# An antibody against vaccinia virus protein K3

Our site on vaccinia virus protein K3 had a distinctive arginine, projecting from a strand with aromatic rings nearby and more basic residues beyond. Every structure and binding change here was a computational prediction, and none was checked by experiment.

The target was: MLAFCYSLPNAGDVIKGRVYEKDYALYIYLFDYPHSEAILAESVKMHMDRYVEYRDKLVGKTVKVKVIRVDYTKGYIDVNYKRMCRHQ

The starting antibody Fv was: VH: QVQLVQSGAEVKKPGASVKVSCKASGYTFLYSTMNWVRQAPRQGLEWMGMIVPYSGYTRYAQKFKDRVTMTRDTSTSTVYMELSSLRSEDTAVYYCARDYPTDEGDLMDYWGQGTLVTVSS VL: DIVMTQTPLSLSVTPGQPASISCRSSESLLGDDGDNYLYWYLHKPGQPPQLLIYLASNRYSGVPDRFSGSGSGTDFTLKISRVEAEDVGVYYCMQGLLSPKTFGGGTKVEIK

Backbone model:
Amino acid sequence: MLAFCYSLPNAGDVIKGRVYEKDYALYIYLFDYPHSEAILAESVKMHMDRYVEYRDKLVGKTVKVKVIRVDYTKGYIDVNYKRMCRHQ
Amino acid sequence: QVQLVQSGAEVKKPGASVKVSCKASGYTFLYSTMNWVRQAPRQGLEWMGMIVPYSGYTRYAQKFKDRVTMTRDTSTSTVYMELSSLRSEDTAVYYCARDYPTDEGDLMDYWGQGTLVTVSS
Amino acid sequence: DIVMTQTPLSLSVTPGQPASISCRSSESLLGDDGDNYLYWYLHKPGQPPQLLIYLASNRYSGVPDRFSGSGSGTDFTLKISRVEAEDVGVYYCMQGLLSPKTFGGGTKVEIK
Repeated sequence: MLAFCYSLPNAGDVIKGRVYEKDYALYIYLFDYPHSEAILAESVKMHMDRYVEYRDKLVGKTVKVKVIRVDYTKGYIDVNYKRMCRHQ
Repeated sequence: QVQLVQSGAEVKKPGASVKVSCKASGYTFLYSTMNWVRQAPRQGLEWMGMIVPYSGYTRYAQKFKDRVTMTRDTSTSTVYMELSSLRSEDTAVYYCARDYPTDEGDLMDYWGQGTLVTVSS
Repeated sequence: DIVMTQTPLSLSVTPGQPASISCRSSESLLGDDGDNYLYWYLHKPGQPPQLLIYLASNRYSGVPDRFSGSGSGTDFTLKISRVEAEDVGVYYCMQGLLSPKTFGGGTKVEIK
């Protein structure tokens, strides 16, 4: 069996998920990749004041994220938040 | 057809705890955030907190932080809200309400039928 | 926490006449995506709250077109062009921009 046997996104993909907090970092439950672990890379190492504002804005919401890096062995995914545009 | 079915009405004495359940069906349970909102008699709606069913992550309004616990059971698509150290002002109807992704954003569109909790001596 | 203030506290409306409810937030509800995270709910006696308007101005599925929402930033309005008997209840605005979600105090609408 391959090191990670579930489908994974590719770097550069823009995908949707729901934000939650774990250990003072923001994670995403990716709707199309439920077995992966995705972290909002930009939430790591944020200054606490900015982190709290960022968390309070995003936690519990559905967001679009851009895939930055994928660990195809462990299924760990680094993503960045991508602003959603709902009006044209 | 989306349904949120809550447990039945409860009568409690001050100092006791209550645990209300909310069973979801008709949609992908893990995609939602589940909110709990209450309404005391002749009062407005009050958000108590939420749970993300995938991870079990919770966030509570500061007013309830020390007394409320929200949990879920993903195998039964059920969330629970437990409120401890009950007081008479906790008499209210308690609602669960999903917050679910659509193409037009997250919508808090389906609510449970409500659970009356009465706290009296 | 974002404070939501509704006016008036109650309305008594002749059937067929318009009604207007104001909601003000202590902070802008305009998100980074250009949407205002303001929601309107109707709570009828004996029923759970029902969603009327999402993101300030969008009618939820099945909501009659006599309901409309408008506003941006901190000032929002719900209008009912012709009030009907089935519209009786308490109307709430809610902000969904920041956790925790917060509701206005409600506006009771009655038929006179």

Numbering ran sequentially along each chain, without an antibody numbering scheme. The arginine, target Arg18, met heavy-chain Tyr31, Thr33, Asp99 and Asp106, while light-chain aspartates faced target Lys57 and Arg86. Each design was built on the running best, initially this Fv.

## The loops around target Arg18 and Lys61

In the heavy-chain p.Tyr31Glu variant, predicted binding was far weaker than in the running best. The tyrosine had rested against target Tyr29 and Phe31 and hydrogen-bonded to the latter's backbone. No reliable pose emerged to show what glutamate did instead.

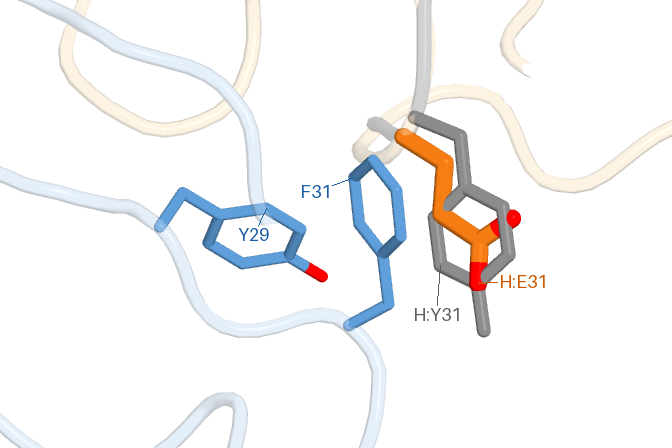
Heavy-chain p.Tyr31Glu by target Tyr29 and Phe31, with the old side chain gray, the new orange and target residues blue. Each close-up shows one of several predicted models, with close polar atoms joined by dashes; the discussion ignores those that don't recur across predictions.

Swapping in heavy-chain p.Thr33Tyr and p.Tyr57His with light-chain p.Asp35Glu left a much weaker predicted binder. The threonine had hydrogen-bonded to target Arg18 and Gly60, the tyrosine had covered target Tyr20, Glu21 and Val59, and the aspartate had paired with target Arg86. Crowding at the threonine's position was plausible, but the pose was uncertain and no substitution was isolated.

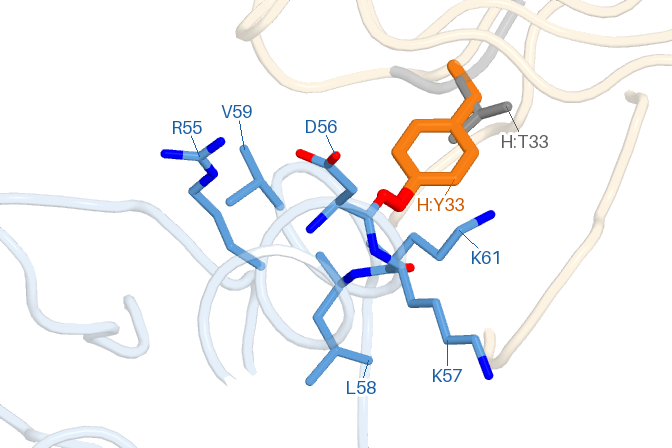
Heavy-chain p.Thr33Tyr near target Asp56, Lys57 and Lys61, with the old binder overlaid on the new pose.

By the model's reckoning, light-chain p.Gly31Phe with p.Leu97Val made a far weaker binder than the running best. The glycine had lacked steady contacts, and the leucine had bonded to target Lys61 through its backbone. Those contacts did not explain the loss, and the variant could not be placed reliably.

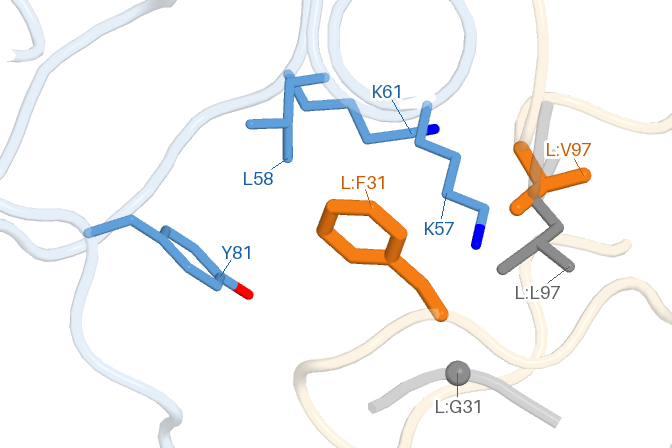
Light-chain p.Gly31Phe and p.Leu97Val with target Lys57, Leu58, Lys61 and Tyr81.

Predicted affinity after heavy-chain p.Asp106Trp and light-chain p.Gly34Gln was sharply reduced. The aspartate had salt-bridged target Arg18 and hydrogen-bonded to target Thr62, whereas the glycine had no steady partner. Trading that charge for a bulky ring possibly mattered, though paired substitutions and an uncertain pose left this unsettled.

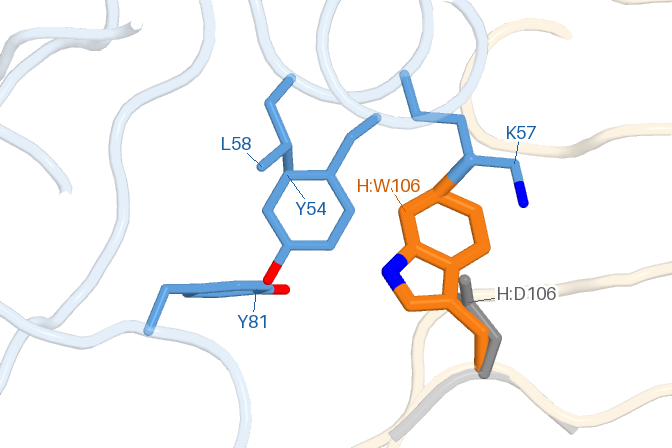
Heavy-chain p.Asp106Trp near target Tyr54, Lys57, Leu58 and Tyr81, with the old binder overlaid on the new pose.

## The target's aromatic residues

Heavy-chain p.Tyr31Glu and p.Ser55Ala with light-chain p.Gly31Phe produced tighter predicted binding, and this design became the running best. The new phenylalanine lay against target Lys57 and Tyr81, offering surface that glycine lacked. Alanine stayed against target Tyr20, as serine had. Glutamate kept the backbone bond to target Arg18 and touched target Phe31, but gave up tyrosine's other contacts. Two of these substitutions had appeared in losing designs, so their effects apparently depended on their company.

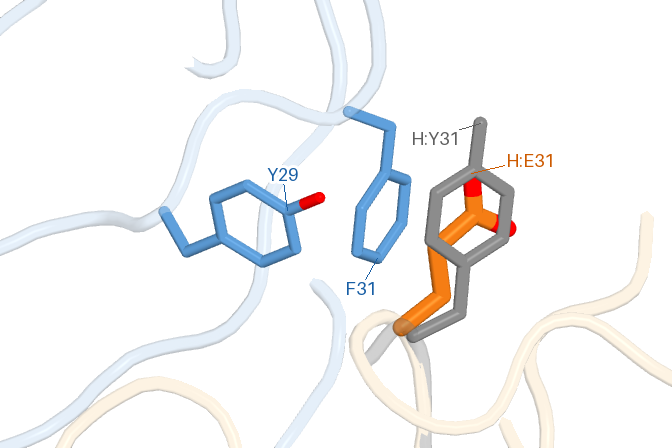
Heavy-chain p.Tyr31Glu beside target Tyr29 and Phe31.

Introduced into the running best, heavy-chain p.Pro101Leu produced a large predicted loss in binding. Proline had nestled against target Phe31 and Thr62, and its rigid ring perhaps shaped CDR-H3. The leucine variant had no dependable pose.

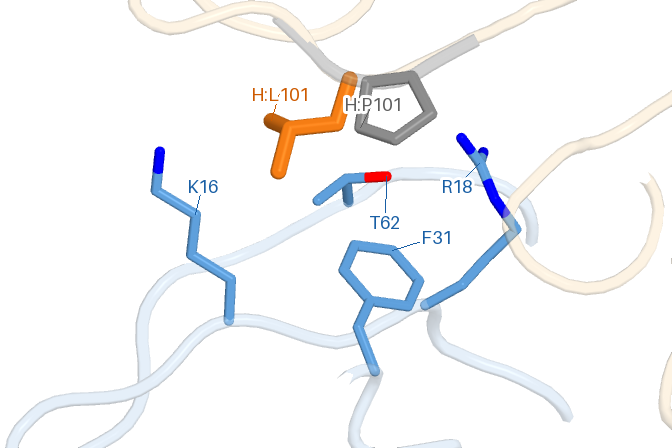
Heavy-chain p.Pro101Leu with target Lys16, Arg18, Phe31 and Thr62.

With heavy-chain p.Leu30Thr and p.Glu31Tyr plus light-chain p.Leu97Phe, modelled binding was about as strong as in the running best. Threonine kept leucine's contact with target Tyr29 and added a hydrogen bond, tyrosine regained its aromatic contacts, and phenylalanine reached target Lys57. Heavy-chain Asp103, however, lost its salt bridge to target Lys16, possibly offsetting these gains. None was carried forward.

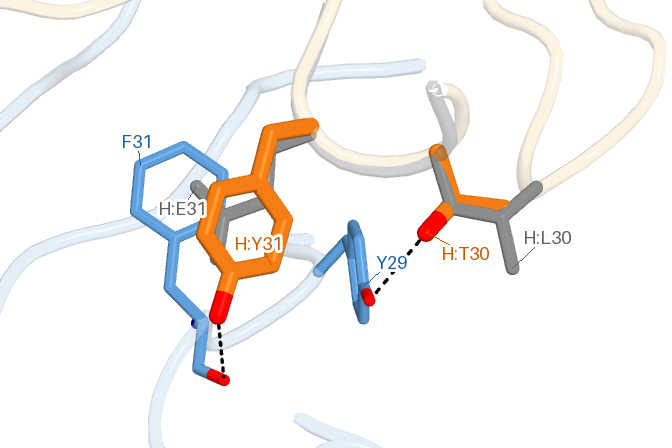
Heavy-chain p.Leu30Thr and p.Glu31Tyr beside target Tyr29 and Phe31.

## The aspartates of CDR-H3

Swapping in heavy-chain p.Asp99Trp left a far weaker predicted binder. This aspartate had only grazed target Arg18, so direct contacts explained little. Tryptophan might have distorted the loop, but no trustworthy pose showed it.

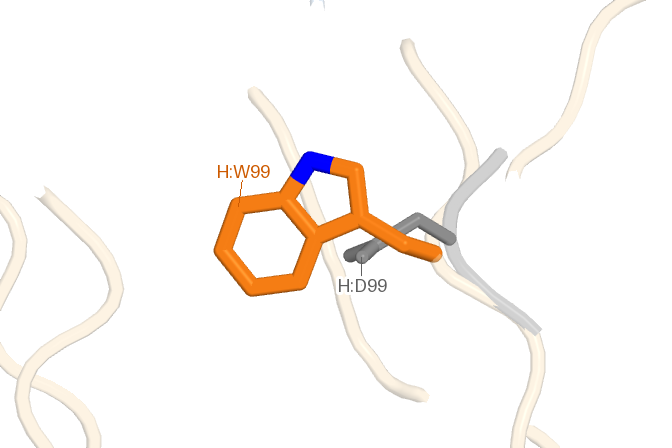
Heavy-chain p.Asp99Trp, with the old binder overlaid on the new pose and no target residue close enough to draw.

By the model's reckoning, heavy-chain p.Asp103Tyr bound much more weakly than the running best. The aspartate had paired with target Lys16, a salt bridge that neutral tyrosine could not supply. That might have contributed, although the new pose was unreliable.

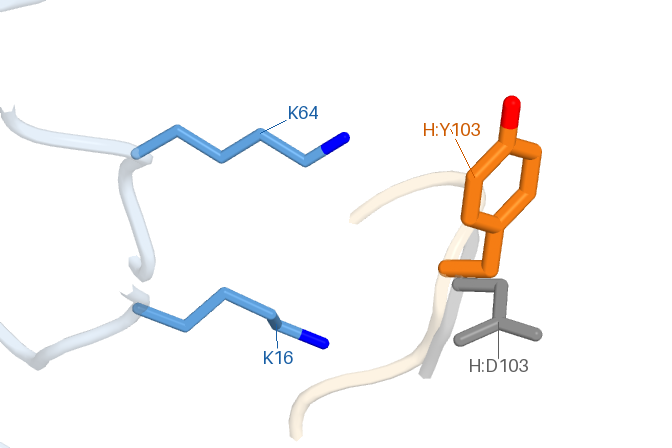
Heavy-chain p.Asp103Tyr near target Lys16 and Lys64.

## Around target Lys57, and across to CDR-H2

Predicted affinity after light-chain p.Leu97Tyr was essentially unchanged, and leucine stayed. Tyrosine preserved the backbone bond to target Lys61 and leaned on target Lys57, as phenylalanine had. The extra contact brought no evident benefit.

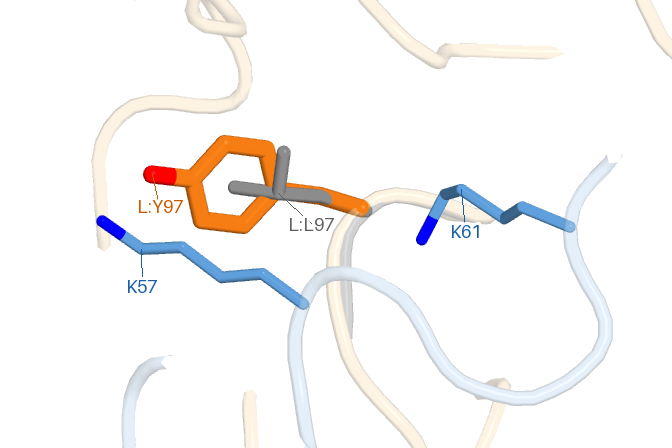
Light-chain p.Leu97Tyr with target Lys57 and Lys61.

Light-chain p.Leu97Val with p.Lys101Arg produced tighter computed binding than the running best, and both were kept. Valine retained the backbone bond to target Lys61, and arginine, like lysine, had no steady target contact. Elsewhere, light-chain Phe31 gained contact with target Lys61, and light-chain Asp32 salt-bridged target Lys57. The benefit therefore seemed indirect, and neither substitution could claim it alone.

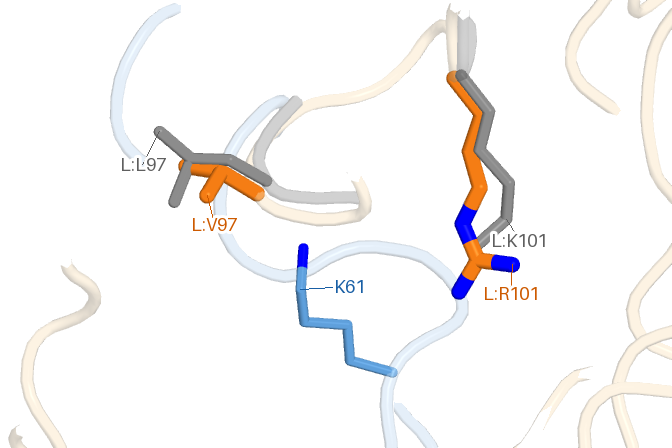
Light-chain p.Leu97Val and p.Lys101Arg with target Lys61.

Introduced into the running best, heavy-chain p.Val52Ile and light-chain p.Gly34Ile produced a predicted loss in binding. The heavy-chain isoleucine touched target Tyr20 as well as valine's partner, Arg18, and the light-chain one newly reached target Met84 and Arg86. But heavy-chain Thr33 lost its hydrogen bonds, and heavy-chain Met50 left target Val59. Added bulk had perhaps displaced more useful contacts.

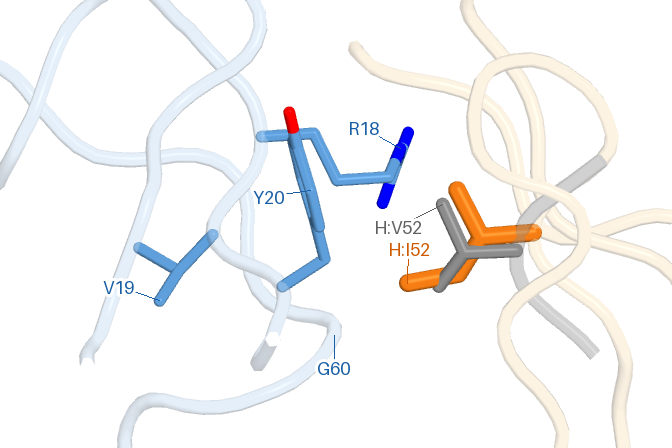
Heavy-chain p.Val52Ile among target Arg18, Val19, Tyr20 and Gly60.

In the variant with heavy-chain p.Asp106Gln and light-chain p.Asp32Phe, predicted binding was far weaker. Glutamine still hydrogen-bonded to target Arg18 and Thr62, but without the salt bridge. Phenylalanine spread over target Tyr54, Lys57, Leu58, Tyr81 and Arg83, forfeiting salt bridges to that lysine and arginine. Together, they suggested that neutral contacts were poor replacements for charge pairs here.

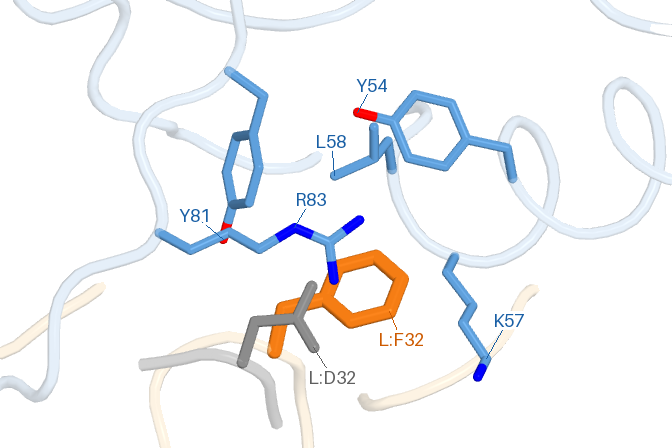
Light-chain p.Asp32Phe among target Tyr54, Lys57, Leu58, Tyr81 and Arg83.

Swapping in heavy-chain p.Arg59Val with light-chain p.Phe31Met and p.Ser99His left a roughly equal predicted binder, so the running best stood. Removing arginine cost a salt bridge to target Asp56 but probably relieved repulsion from target Arg55. Methionine kept contact with target Lys57 but not Lys61, and histidine bonded to the target backbone at Val59 instead of Asp56. These exchanges might have balanced.

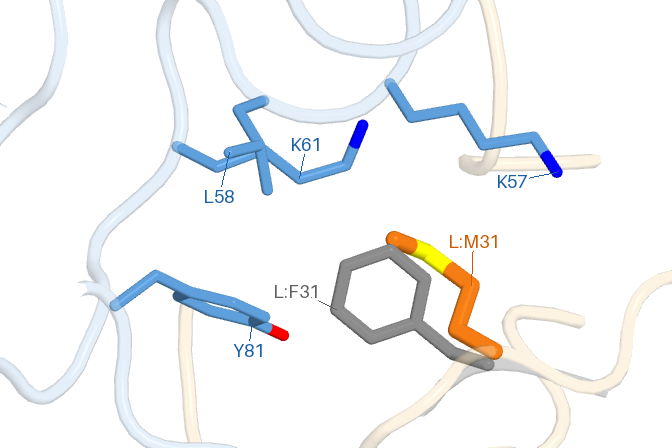
Light-chain p.Phe31Met with target Lys57, Leu58, Lys61 and Tyr81.

By the model's reckoning, light-chain p.Asp32Ser was a far weaker binder. Serine still hydrogen-bonded to target Tyr81 and touched target Arg83, but the salt bridges to target Lys57 and Arg83 disappeared. Coming alone, this substitution pointed more directly to a need for negative charge.

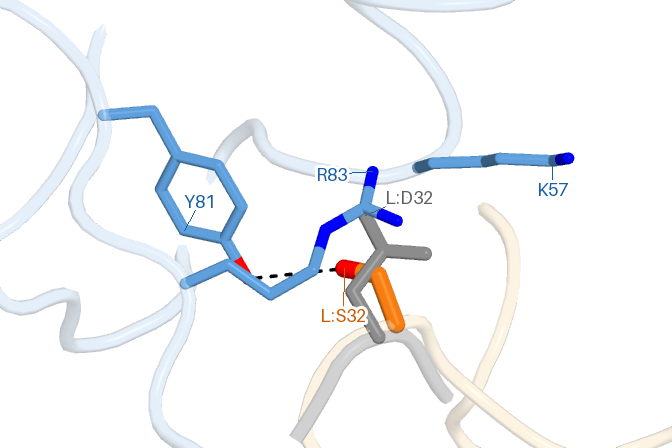
Light-chain p.Asp32Ser with target Lys57, Tyr81 and Arg83.

Predicted affinity after light-chain p.Pro100Leu was slightly improved, and the substitution was kept. Neither residue steadily touched the target, but neighbouring light-chain Ser99 gained hydrogen bonds to the target backbone at Asp56 and Val59. Releasing proline's constraint perhaps let the loop settle.

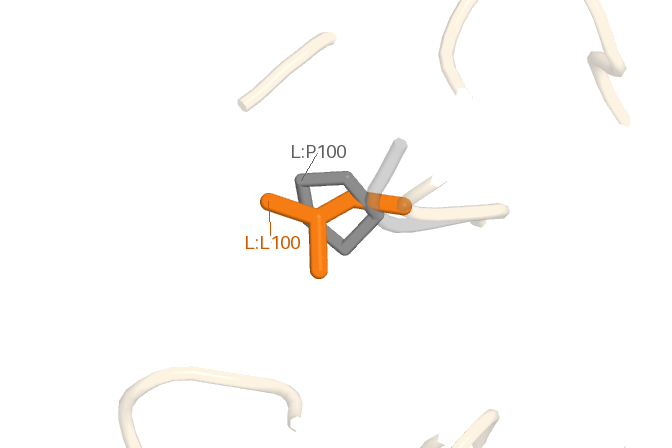
Light-chain p.Pro100Leu, with no target residue close enough to draw.

## The whole interface

That design was the overall best, predicted to bind far better than the start. It carried heavy-chain p.Tyr31Glu and p.Ser55Ala, and light-chain p.Gly31Phe, p.Leu97Val, p.Pro100Leu and p.Lys101Arg.

Its sequence was: VH: QVQLVQSGAEVKKPGASVKVSCKASGYTFLESTMNWVRQAPRQGLEWMGMIVPYAGYTRYAQKFKDRVTMTRDTSTSTVYMELSSLRSEDTAVYYCARDYPTDEGDLMDYWGQGTLVTVSS VL: DIVMTQTPLSLSVTPGQPASISCRSSESLLFDDGDNYLYWYLHKPGQPPQLLIYLASNRYSGVPDRFSGSGSGTDFTLKISRVEAEDVGVYYCMQGVLSLRTFGGGTKVEIK

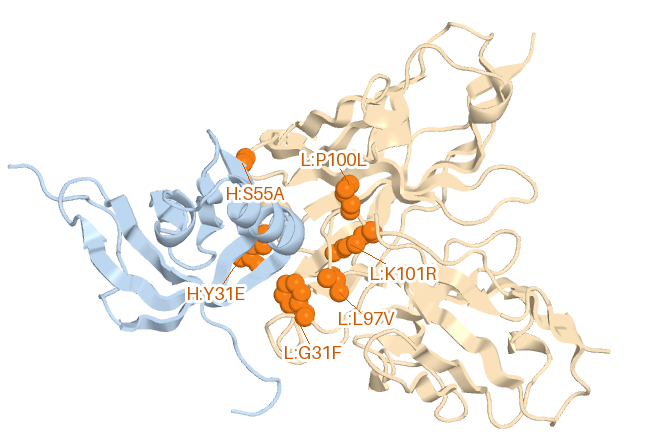
The final complex, with the target pale blue, the binder pale orange and side chains differing from the start as orange spheres.

So what did K3 want? The predictions favored aspartates facing its basic residues, most clearly light-chain Asp32 by target Arg83, along with heavy-chain Asp103 by target Lys16 and, on evidence from paired substitutions, heavy-chain Asp106 by target Arg18. They favored keeping heavy-chain Pro101 against target Phe31 and, less certainly, small, polar heavy-chain Thr33 beside target Arg18.

On the light chain, they favored a hydrophobic residue at position 31 against target Lys57 and valine at position 97, whose backbone held target Lys61, but only in particular combinations. They disfavored bulky replacements in CDR-H3, neutralizing those aspartates, and extra packing bought at the cost of salt bridges or the hydrogen bonds of heavy-chain Thr33.